# Nanobody recognition of a PilZ domain-containing protein

A tryptophan, set in a strand and kept company by tyrosines, is the most distinctive residue of the site studied on this PilZ domain-containing protein. The binder is a 117-residue nanobody. Every structure and every statement about binding here comes from computational prediction, and none from measurement.

Target sequence: MNRLRFLRSPSPAPRPRRFAYPVPWRVDRSAAPHLRLVNDGREPLSGVTVSVAGGSRLRVSGPSSVQPGEAVRASVSGRHPERDTVLVVRWFPPDGREYLWQISL

Starting nanobody: QVQLQESGGGLVQAGGSLRLSCAASGSIIRFYFMGWYRQAPGKQRELVAVIYRGKPNYADSVKGRFTISRDNAKNTVYLQMDSLRPEDTAVYYCNALLSEYYAEAYWGQGTQVTVSS

Co-folded model of the target and the binder:
Amino acid sequence: MNRLRFLRSPSPAPRPRRFAYPVPWRVDRSAAPHLRLVNDGREPLSGVTVSVAGGSRLRVSGPSSVQPGEAVRASVSGRHPERDTVLVVRWFPPDGREYLWQISL
Amino acid sequence: QVQLQESGGGLVQAGGSLRLSCAASGSIIRFYFMGWYRQAPGKQRELVAVIYRGKPNYADSVKGRFTISRDNAKNTVYLQMDSLRPEDTAVYYCNALLSEYYAEAYWGQGTQVTVSS
């Protein structure tokens, strides 16, 4: 029995993007300091994390895999969050590449 | 094509200091955001320090010990690391972001920092 055919077929790799990749996030500040990072793109985003630098603390809730129209919530607390906060969102679209975007309040 | 190159990593004893540099080369584009990340073995890459619109900001774990600065004329960002601890051991990556509207990010290849006790 020849089993070699299945061992030689690798899984398809994610396609690279050919053009500039618009930031898929819409930042809803209507309930600040509670932010919603809405996926306004057309594709699911995985591995979503939010990091903070500066004088504020960050609490993040929501899925690490964010479908179109879904959101991650980021609650920022501190003395002057609008001046002392840098947020960076990190995600992976289906092409498998790591993307970053800086958000200020 | 823009390339980021880190330098200044190495082995240092706890309590010591290192200064990392990250120089951008190639077709120079104005970066609106530059920063440092680090990744220890088995851990996720984490934000260390950023400089944005001339203002430095730090992760809690490095405040008071690390200083980020930028020389716009040389298109270079620096990370002065003082009072180093073994838990600062990681590969340090420089990062730059080109646009508020497009998710184009540039990464250096990393420089190893090892802090021995």

Numbering is sequential along each chain and follows no antibody scheme. Mutations always refer to the binder, and the current lead is the best design so far. At the start, CDR2 lies over target Ala53, Gly54 and Val86, while CDR3 reaches target Tyr21, Trp91 and Tyr99.

## Candidate 1

Val50→Trp + Ala103→Gly is predicted to bind far worse than the starting design. Val50 in CDR2 rests on target Val86, and Ala103 in CDR3 on target Tyr21, Trp91 and Tyr99. The candidate cannot be placed reliably, so crowding by the tryptophan remains only a possible explanation.

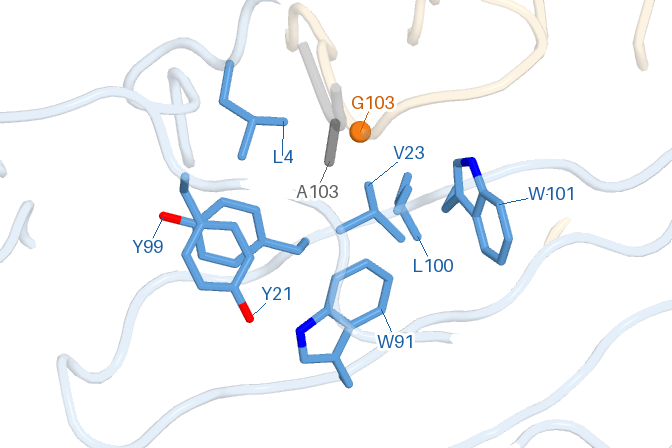
Ala103→Gly near target Tyr21, Trp91 and Tyr99, with the old side chain gray, the new one orange and target residues blue. In every panel, a dashed line is a polar contact in that particular model; only those that persist from model to model count as bonds in the text.

## Candidate 2

Asn57→Gly is strongly destabilizing for modelled binding. The CDR2 asparagine covers target Ala53, Gly54 and Val86, whereas glycine only grazes the first two. The binder shifts, and its Lys55 loses a salt bridge to target Asp84. This patch apparently needs a side chain to cover it.

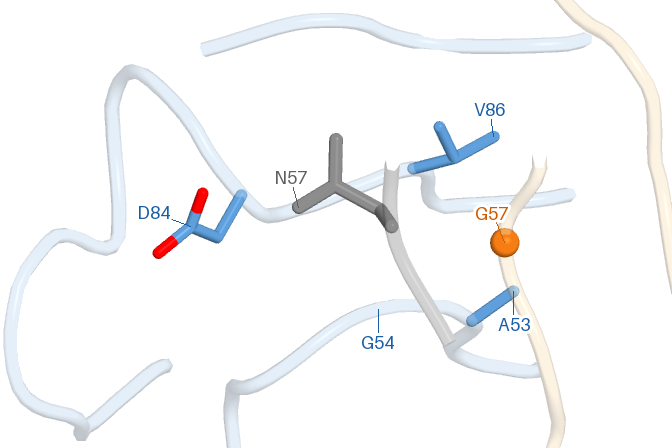
Asn57→Gly beside target Ala53, Gly54, Asp84 and Val86.

## Candidate 3

Compared with the current lead, Arg30→Ser + Asn57→Phe + Ala103→Pro shows a predicted gain in affinity. Phe57 extends the covered patch to target Asp84 and Thr85. Pro103 keeps the aromatic contacts, adds target Val23, and trades a backbone hydrogen bond with target Tyr21 for one with Leu100. Position 30 in CDR1 makes no lasting contact in either form. Broader packing plausibly explains the gain, although no mutation is isolated. All three are carried forward.

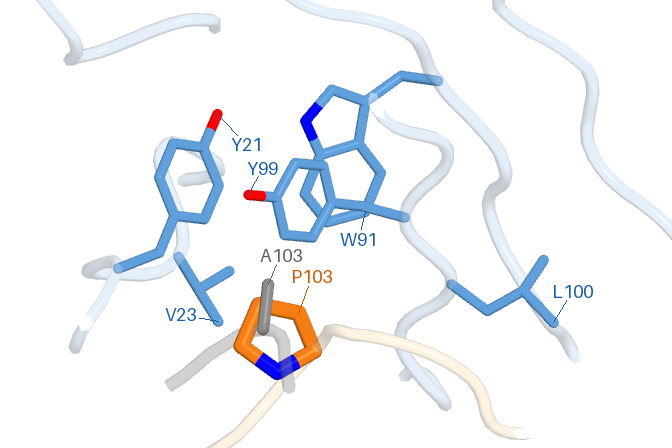
Ala103→Pro among target Tyr21, Val23, Trp91, Tyr99 and Leu100.

## Candidate 4

Tyr32→Glu + Ala105→Ser ranks far below the current lead in predicted binding. Position 32 in CDR1 only brushes target Gln102 either way, but the polar Ser105 in CDR3 largely gives up alanine's contact with target Leu100. The binder moves, and its Phe33 and Val50 leave target Val86. Either mutation could be responsible.

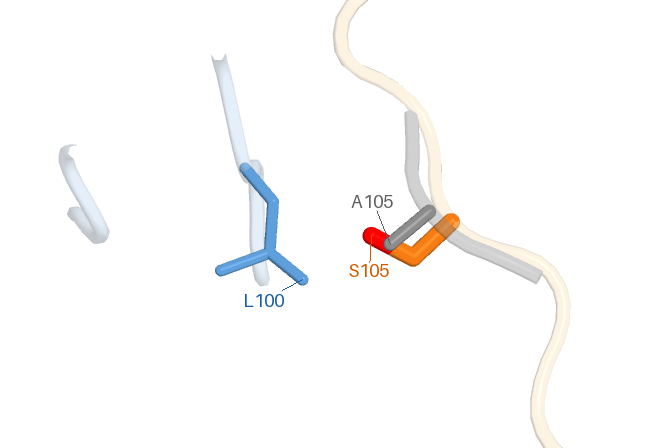
Ala105→Ser beside target Leu100.

## Candidate 5

Phe33→Trp + Tyr58→Ser + Pro103→Gly is about neutral for computed binding, and the lead stands. Trp33 in CDR1 retains target Val86, Val88 and Gln102, and Ser58 in CDR2 keeps the backbone hydrogen bond to target Gly54. Gly103 loses proline's packing but hydrogen-bonds to the backbone of target Tyr21 as well as Leu100. Its CDR3 neighbors also gain contacts, which may compensate.

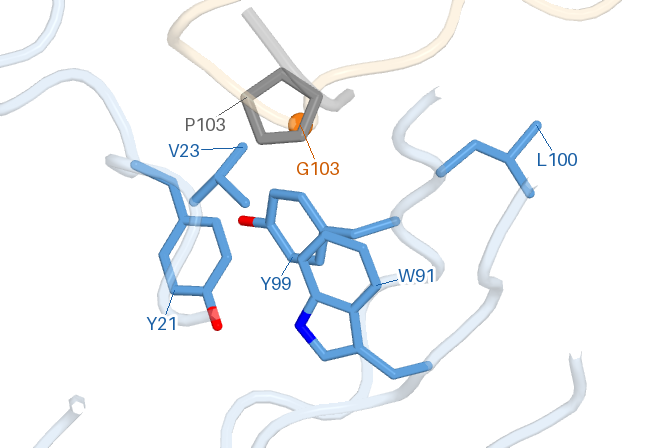
Pro103→Gly near target Tyr21, Trp91, Tyr99 and Leu100.

## Candidate 6

Relative to the current lead, Tyr52→Ala + Tyr58→Asn + Pro103→Ile is expected to lose affinity. Ala52 in CDR2 still touches target Val86 but forfeits tyrosine's packing and hydrogen bond with Gln102. Ile103 keeps the aromatic contacts without target Val23, and Asn58 preserves its backbone bond. Binder Phe33 and Trp107 also lose contacts as the pose changes, so the cost may be distributed.

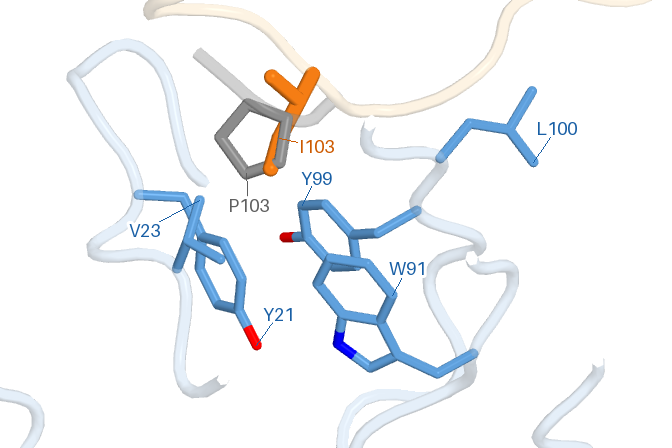
Pro103→Ile among target Tyr21, Val23, Trp91 and Tyr99.

## Candidate 7

Leu97→Gln is predicted to bind better and becomes the current lead. This CDR3 position gives up most of its contact with target Leu100, which alone would hardly suggest a gain. The binder resettles, however, bringing its Tyr52 against target Ile103 and Ser104 and its Glu104 against target Arg97. The benefit probably comes from the new pose.

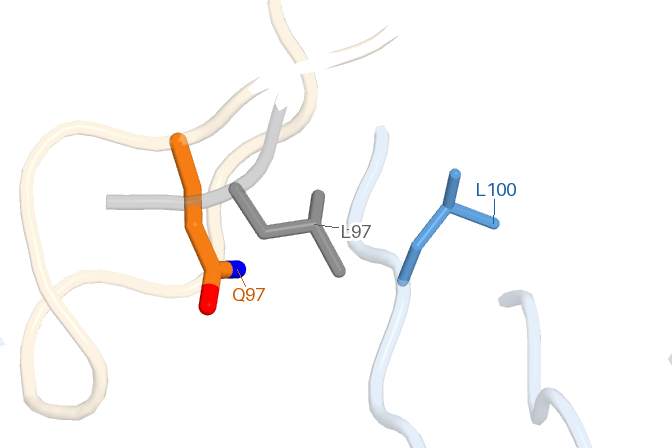
Leu97→Gln near target Leu100, with the old binder superimposed on the new pose.

## Candidate 8

Tyr52→Ile + Phe57→Arg + Tyr106→Arg is strongly unfavorable for predicted binding. Ile52 cannot supply tyrosine's hydrogen bonds to target Ser104 and also loses Ile103. Arg57 bonds to the backbone of target Asp84 but replaces a flat ring with a flexible chain. Position 106 in CDR3 has no stable contact before or after, making the CDR2 mutations the likelier causes.

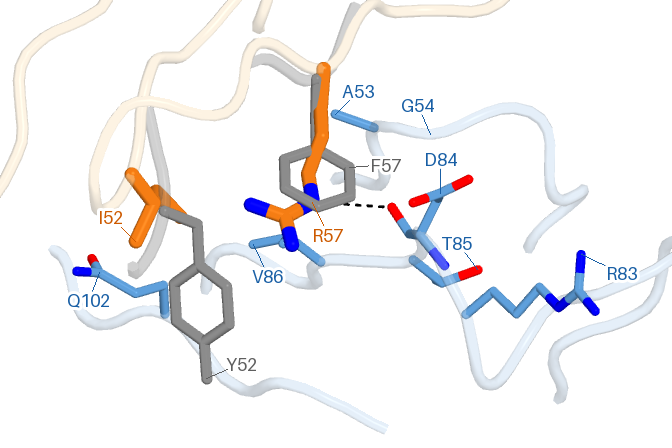
Phe57→Arg and Tyr52→Ile near target Ala53, Asp84, Val86 and Gln102.

## Candidate 9

Against the current lead, Phe57→Lys shows a large loss of computed affinity. Lysine retains target Ala53 and Val86 but loses Gly54 and Asp84, forming no salt bridge with the latter. This single mutation suggests that the patch rewards a broad surface more than a complementary charge.

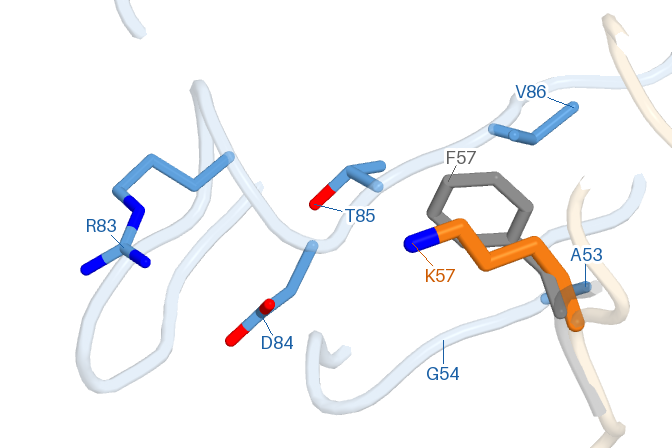
Phe57→Lys beside target Ala53, Gly54, Asp84 and Val86.

## Candidate 10

Val50→Leu + Phe57→Ser is modelled as far worse than the current lead. Leu50 adds target Ala53 to its Val86 contact, but the small Ser57 reaches only Ala53. Binder Tyr37, in the framework, also leaves target Leu100. Uncovering the patch at position 57 is a likely contributor.

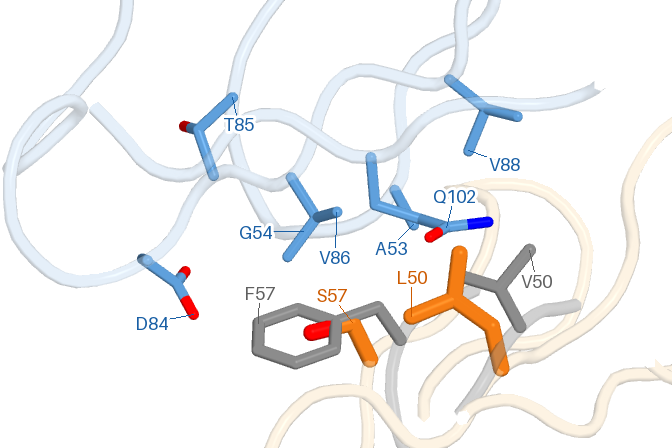
Phe57→Ser and Val50→Leu near target Ala53, Gly54 and Val86.

## Candidate 11

Val50→Leu + Ile51→Ala + Phe57→Tyr strongly destabilizes the predicted complex. Leu50 exchanges target Val86 for Ala53, Ala51 in CDR2 loses a faint contact with target Gln102, and Tyr57 keeps the patch except for Gly54. Binder Tyr37 again leaves target Leu100, hinting that the longer leucine disturbs the fit.

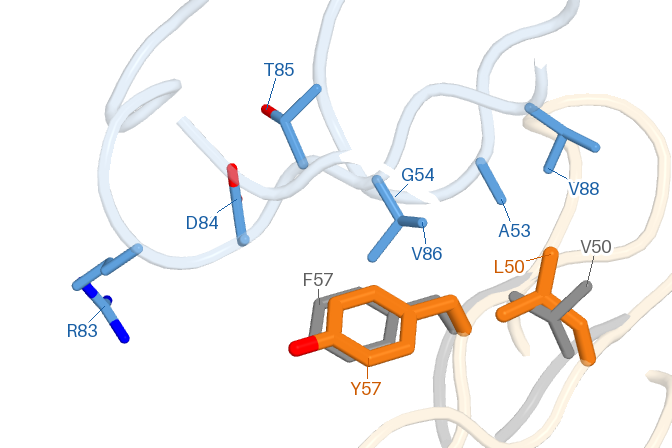
Phe57→Tyr and Val50→Leu near target Ala53, Asp84 and Val86.

## Candidate 12

Beside the current lead, Phe57→Tyr + Tyr102→Phe shows essentially unchanged predicted affinity and is not retained. Tyr57 reproduces phenylalanine's contacts, while Phe102 in CDR3 keeps target Ala20 and adds Phe19. Either ring seems acceptable at position 57, which points to positions 50 and 51 in the previous loss.

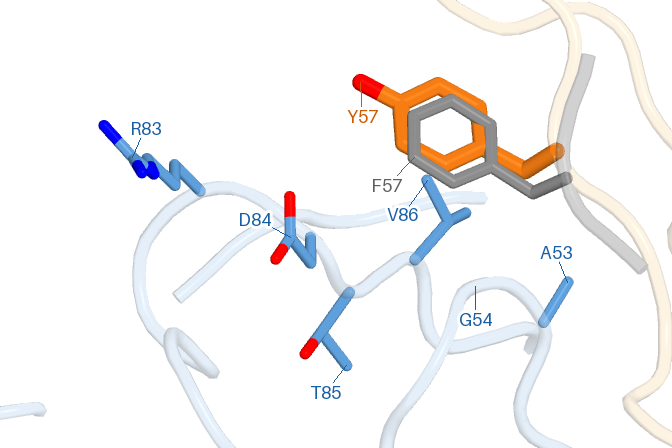
Phe57→Tyr over target Ala53, Gly54, Asp84 and Val86.

## Candidate 13

Tyr52→His + Tyr101→Asp is computed to bind better, and both mutations enter the current lead. The smaller His52 keeps a hydrogen bond to target Ser104 while releasing Val86, Gln102 and Ile103. Asp101 in CDR3 forms a backbone hydrogen bond with target Val23, where tyrosine only grazed Tyr21. In the altered pose, binder Phe33 gains target Val86 and Ile103, and binder Tyr37 gains target Val88. This repacking may explain the gain, which belongs to the pair.

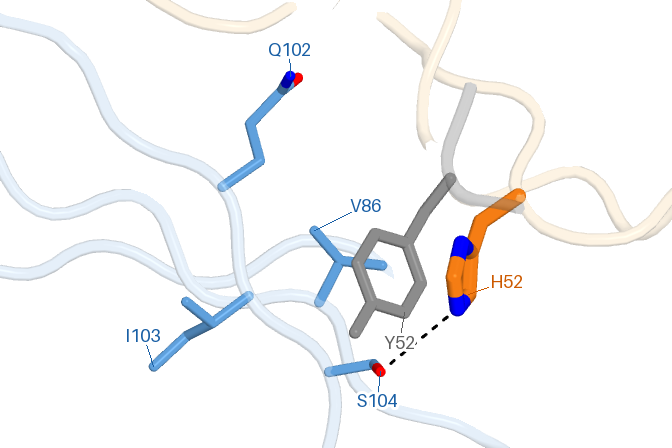
Tyr52→His near target Val86, Gln102, Ile103 and Ser104.

## Candidate 14

Tyr32→Lys + His52→Lys is roughly neutral for predicted binding, leaving the lead unchanged. Lys52 preserves the packing and hydrogen bond with target Ser104, which Lys32 only brushes. In this pose, a hydrogen-bonding group at position 52 appears sufficient without a ring.

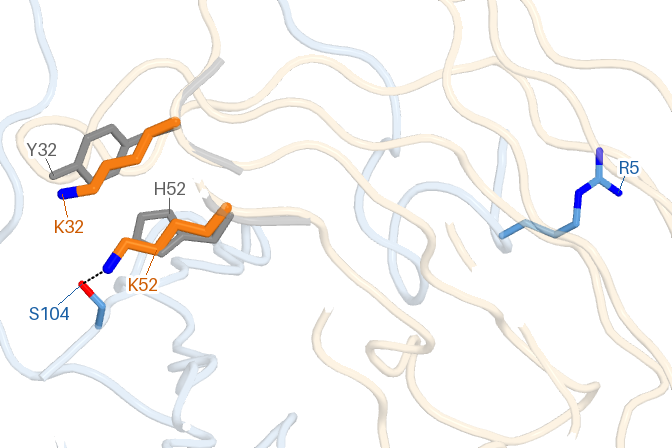
His52→Lys and Tyr32→Lys near target Arg5 and Ser104.

## Candidate 15

Compared with the current lead, Phe57→Arg + Tyr58→Gln + Gln97→Asn shows a large predicted loss of affinity. Gln97 now hydrogen-bonds to both the side chain and backbone of target Gln102, whereas the shorter asparagine bonds to the Leu100 backbone instead. Arg57 loses target Thr85, and Gln58 keeps its backbone bond. The recent packing gains of binder Phe33 and Tyr37 disappear, plausibly through the changes at 57 and 97.

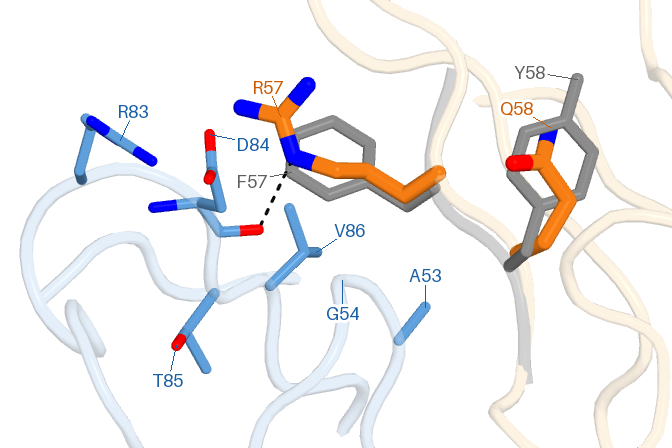
Phe57→Arg and Tyr58→Gln near target Gly54, Asp84 and Val86, with the old binder superimposed on the new pose.

## Candidate 16

Gln97→Ile + Glu100→Ile + Pro103→Ala falls far below the current lead in modelled binding. The CDR3 isoleucines cannot reproduce the hydrogen bonds from Gln97 to target Gln102 or from Glu100 to target Ser104. Ala103 loses its packing on target Val23 and Trp101, and the binder shifts. Removing the polar contacts probably contributes, although the effects cannot be separated.

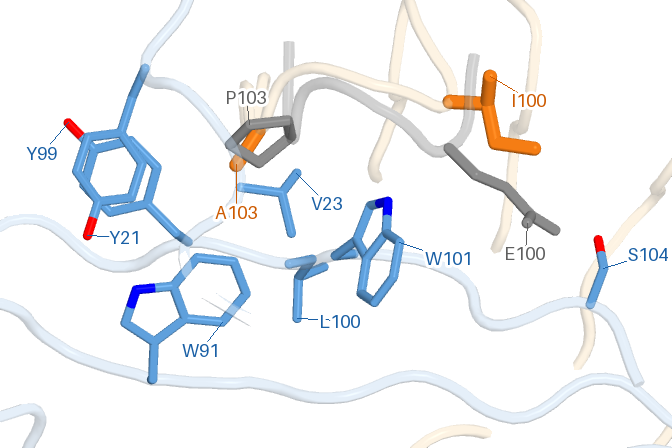
Pro103→Ala and Glu100→Ile near target Val23, Trp91, Trp101 and Ser104.

## Candidate 17

Phe57→Asn + Gln97→Leu + Asp101→Tyr is strongly destabilizing for computed binding. All three restore starting residues. Asn57 loses target Asp84 and Thr85, and Leu97 trades its bonds with target Gln102 for packing on Leu100. Tyr101 keeps the backbone bond to target Val23, so that bond does not require aspartate.

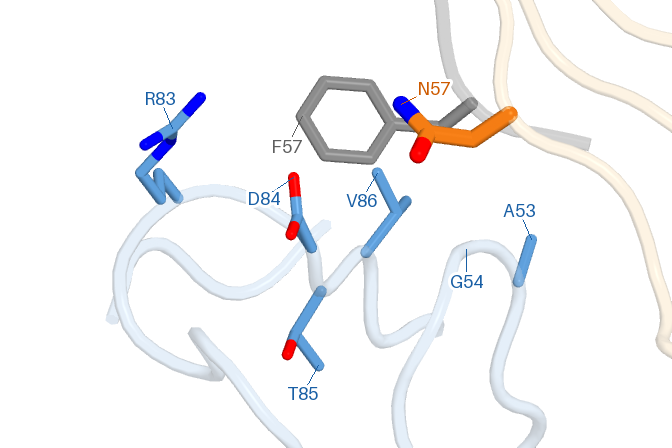
Phe57→Asn beside target Ala53, Asp84, Thr85 and Val86.

## Candidate 18

Relative to the current lead, Arg53→Ile + Tyr58→Thr is expected to lose much affinity. Position 53 in CDR2 has no lasting contact in either form, and Thr58 retains the backbone bond to target Gly54. The binder shifts, and its Phe33 and Tyr37 lose packing, but the mutated residues' own contacts do not explain why.

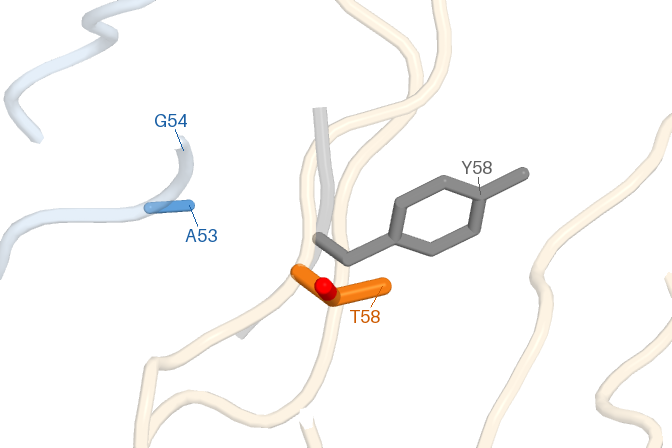
Tyr58→Thr beside target Ala53 and Gly54.

## The final design and the needs of the target

Candidate 13 is the best design overall, with a confidently modelled interface and far better predicted binding than the start. It carries Arg30→Ser + Tyr52→His + Asn57→Phe + Leu97→Gln + Tyr101→Asp + Ala103→Pro.

Final nanobody: QVQLQESGGGLVQAGGSLRLSCAASGSIISFYFMGWYRQAPGKQRELVAVIHRGKPFYADSVKGRFTISRDNAKNTVYLQMDSLRPEDTAVYYCNAQLSEDYPEAYWGQGTQVTVSS

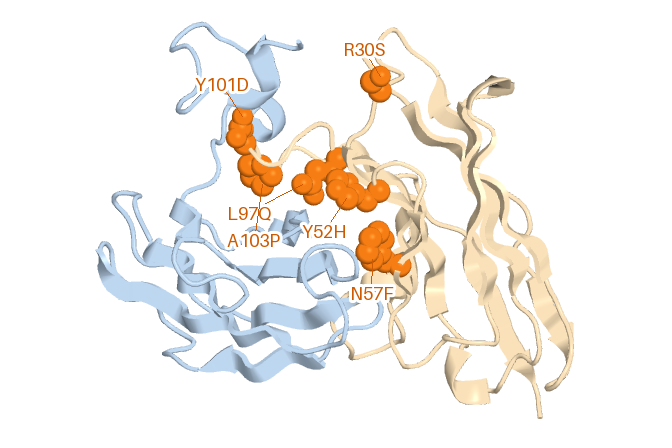
The final complex, with the target pale blue, the binder pale orange and side chains that differ from the start as orange spheres.

The predictions favor phenylalanine or tyrosine at binder position 57, covering target Ala53, Gly54 and Asp84 to Val86. They favor glutamine at 97, which faces target Gln102 in the final pose, and hydrogen-bonding side chains at 52 and 100 for target Ser104. Proline at 103 suits the aromatic group around target Trp91, although glycine is tolerated in one combination. Binder Phe33, Tyr37, Val50 and Trp107 supply hydrophobic cover for target Val86, Val88 and Leu100, while positions 58 and 101 bond through their backbones.

The predictions argue most clearly against small or positively charged residues at 57. With less certainty, since these mutations come only in combinations, they also disfavor enlarging Val50 and placing nonpolar side chains at 52 or 100.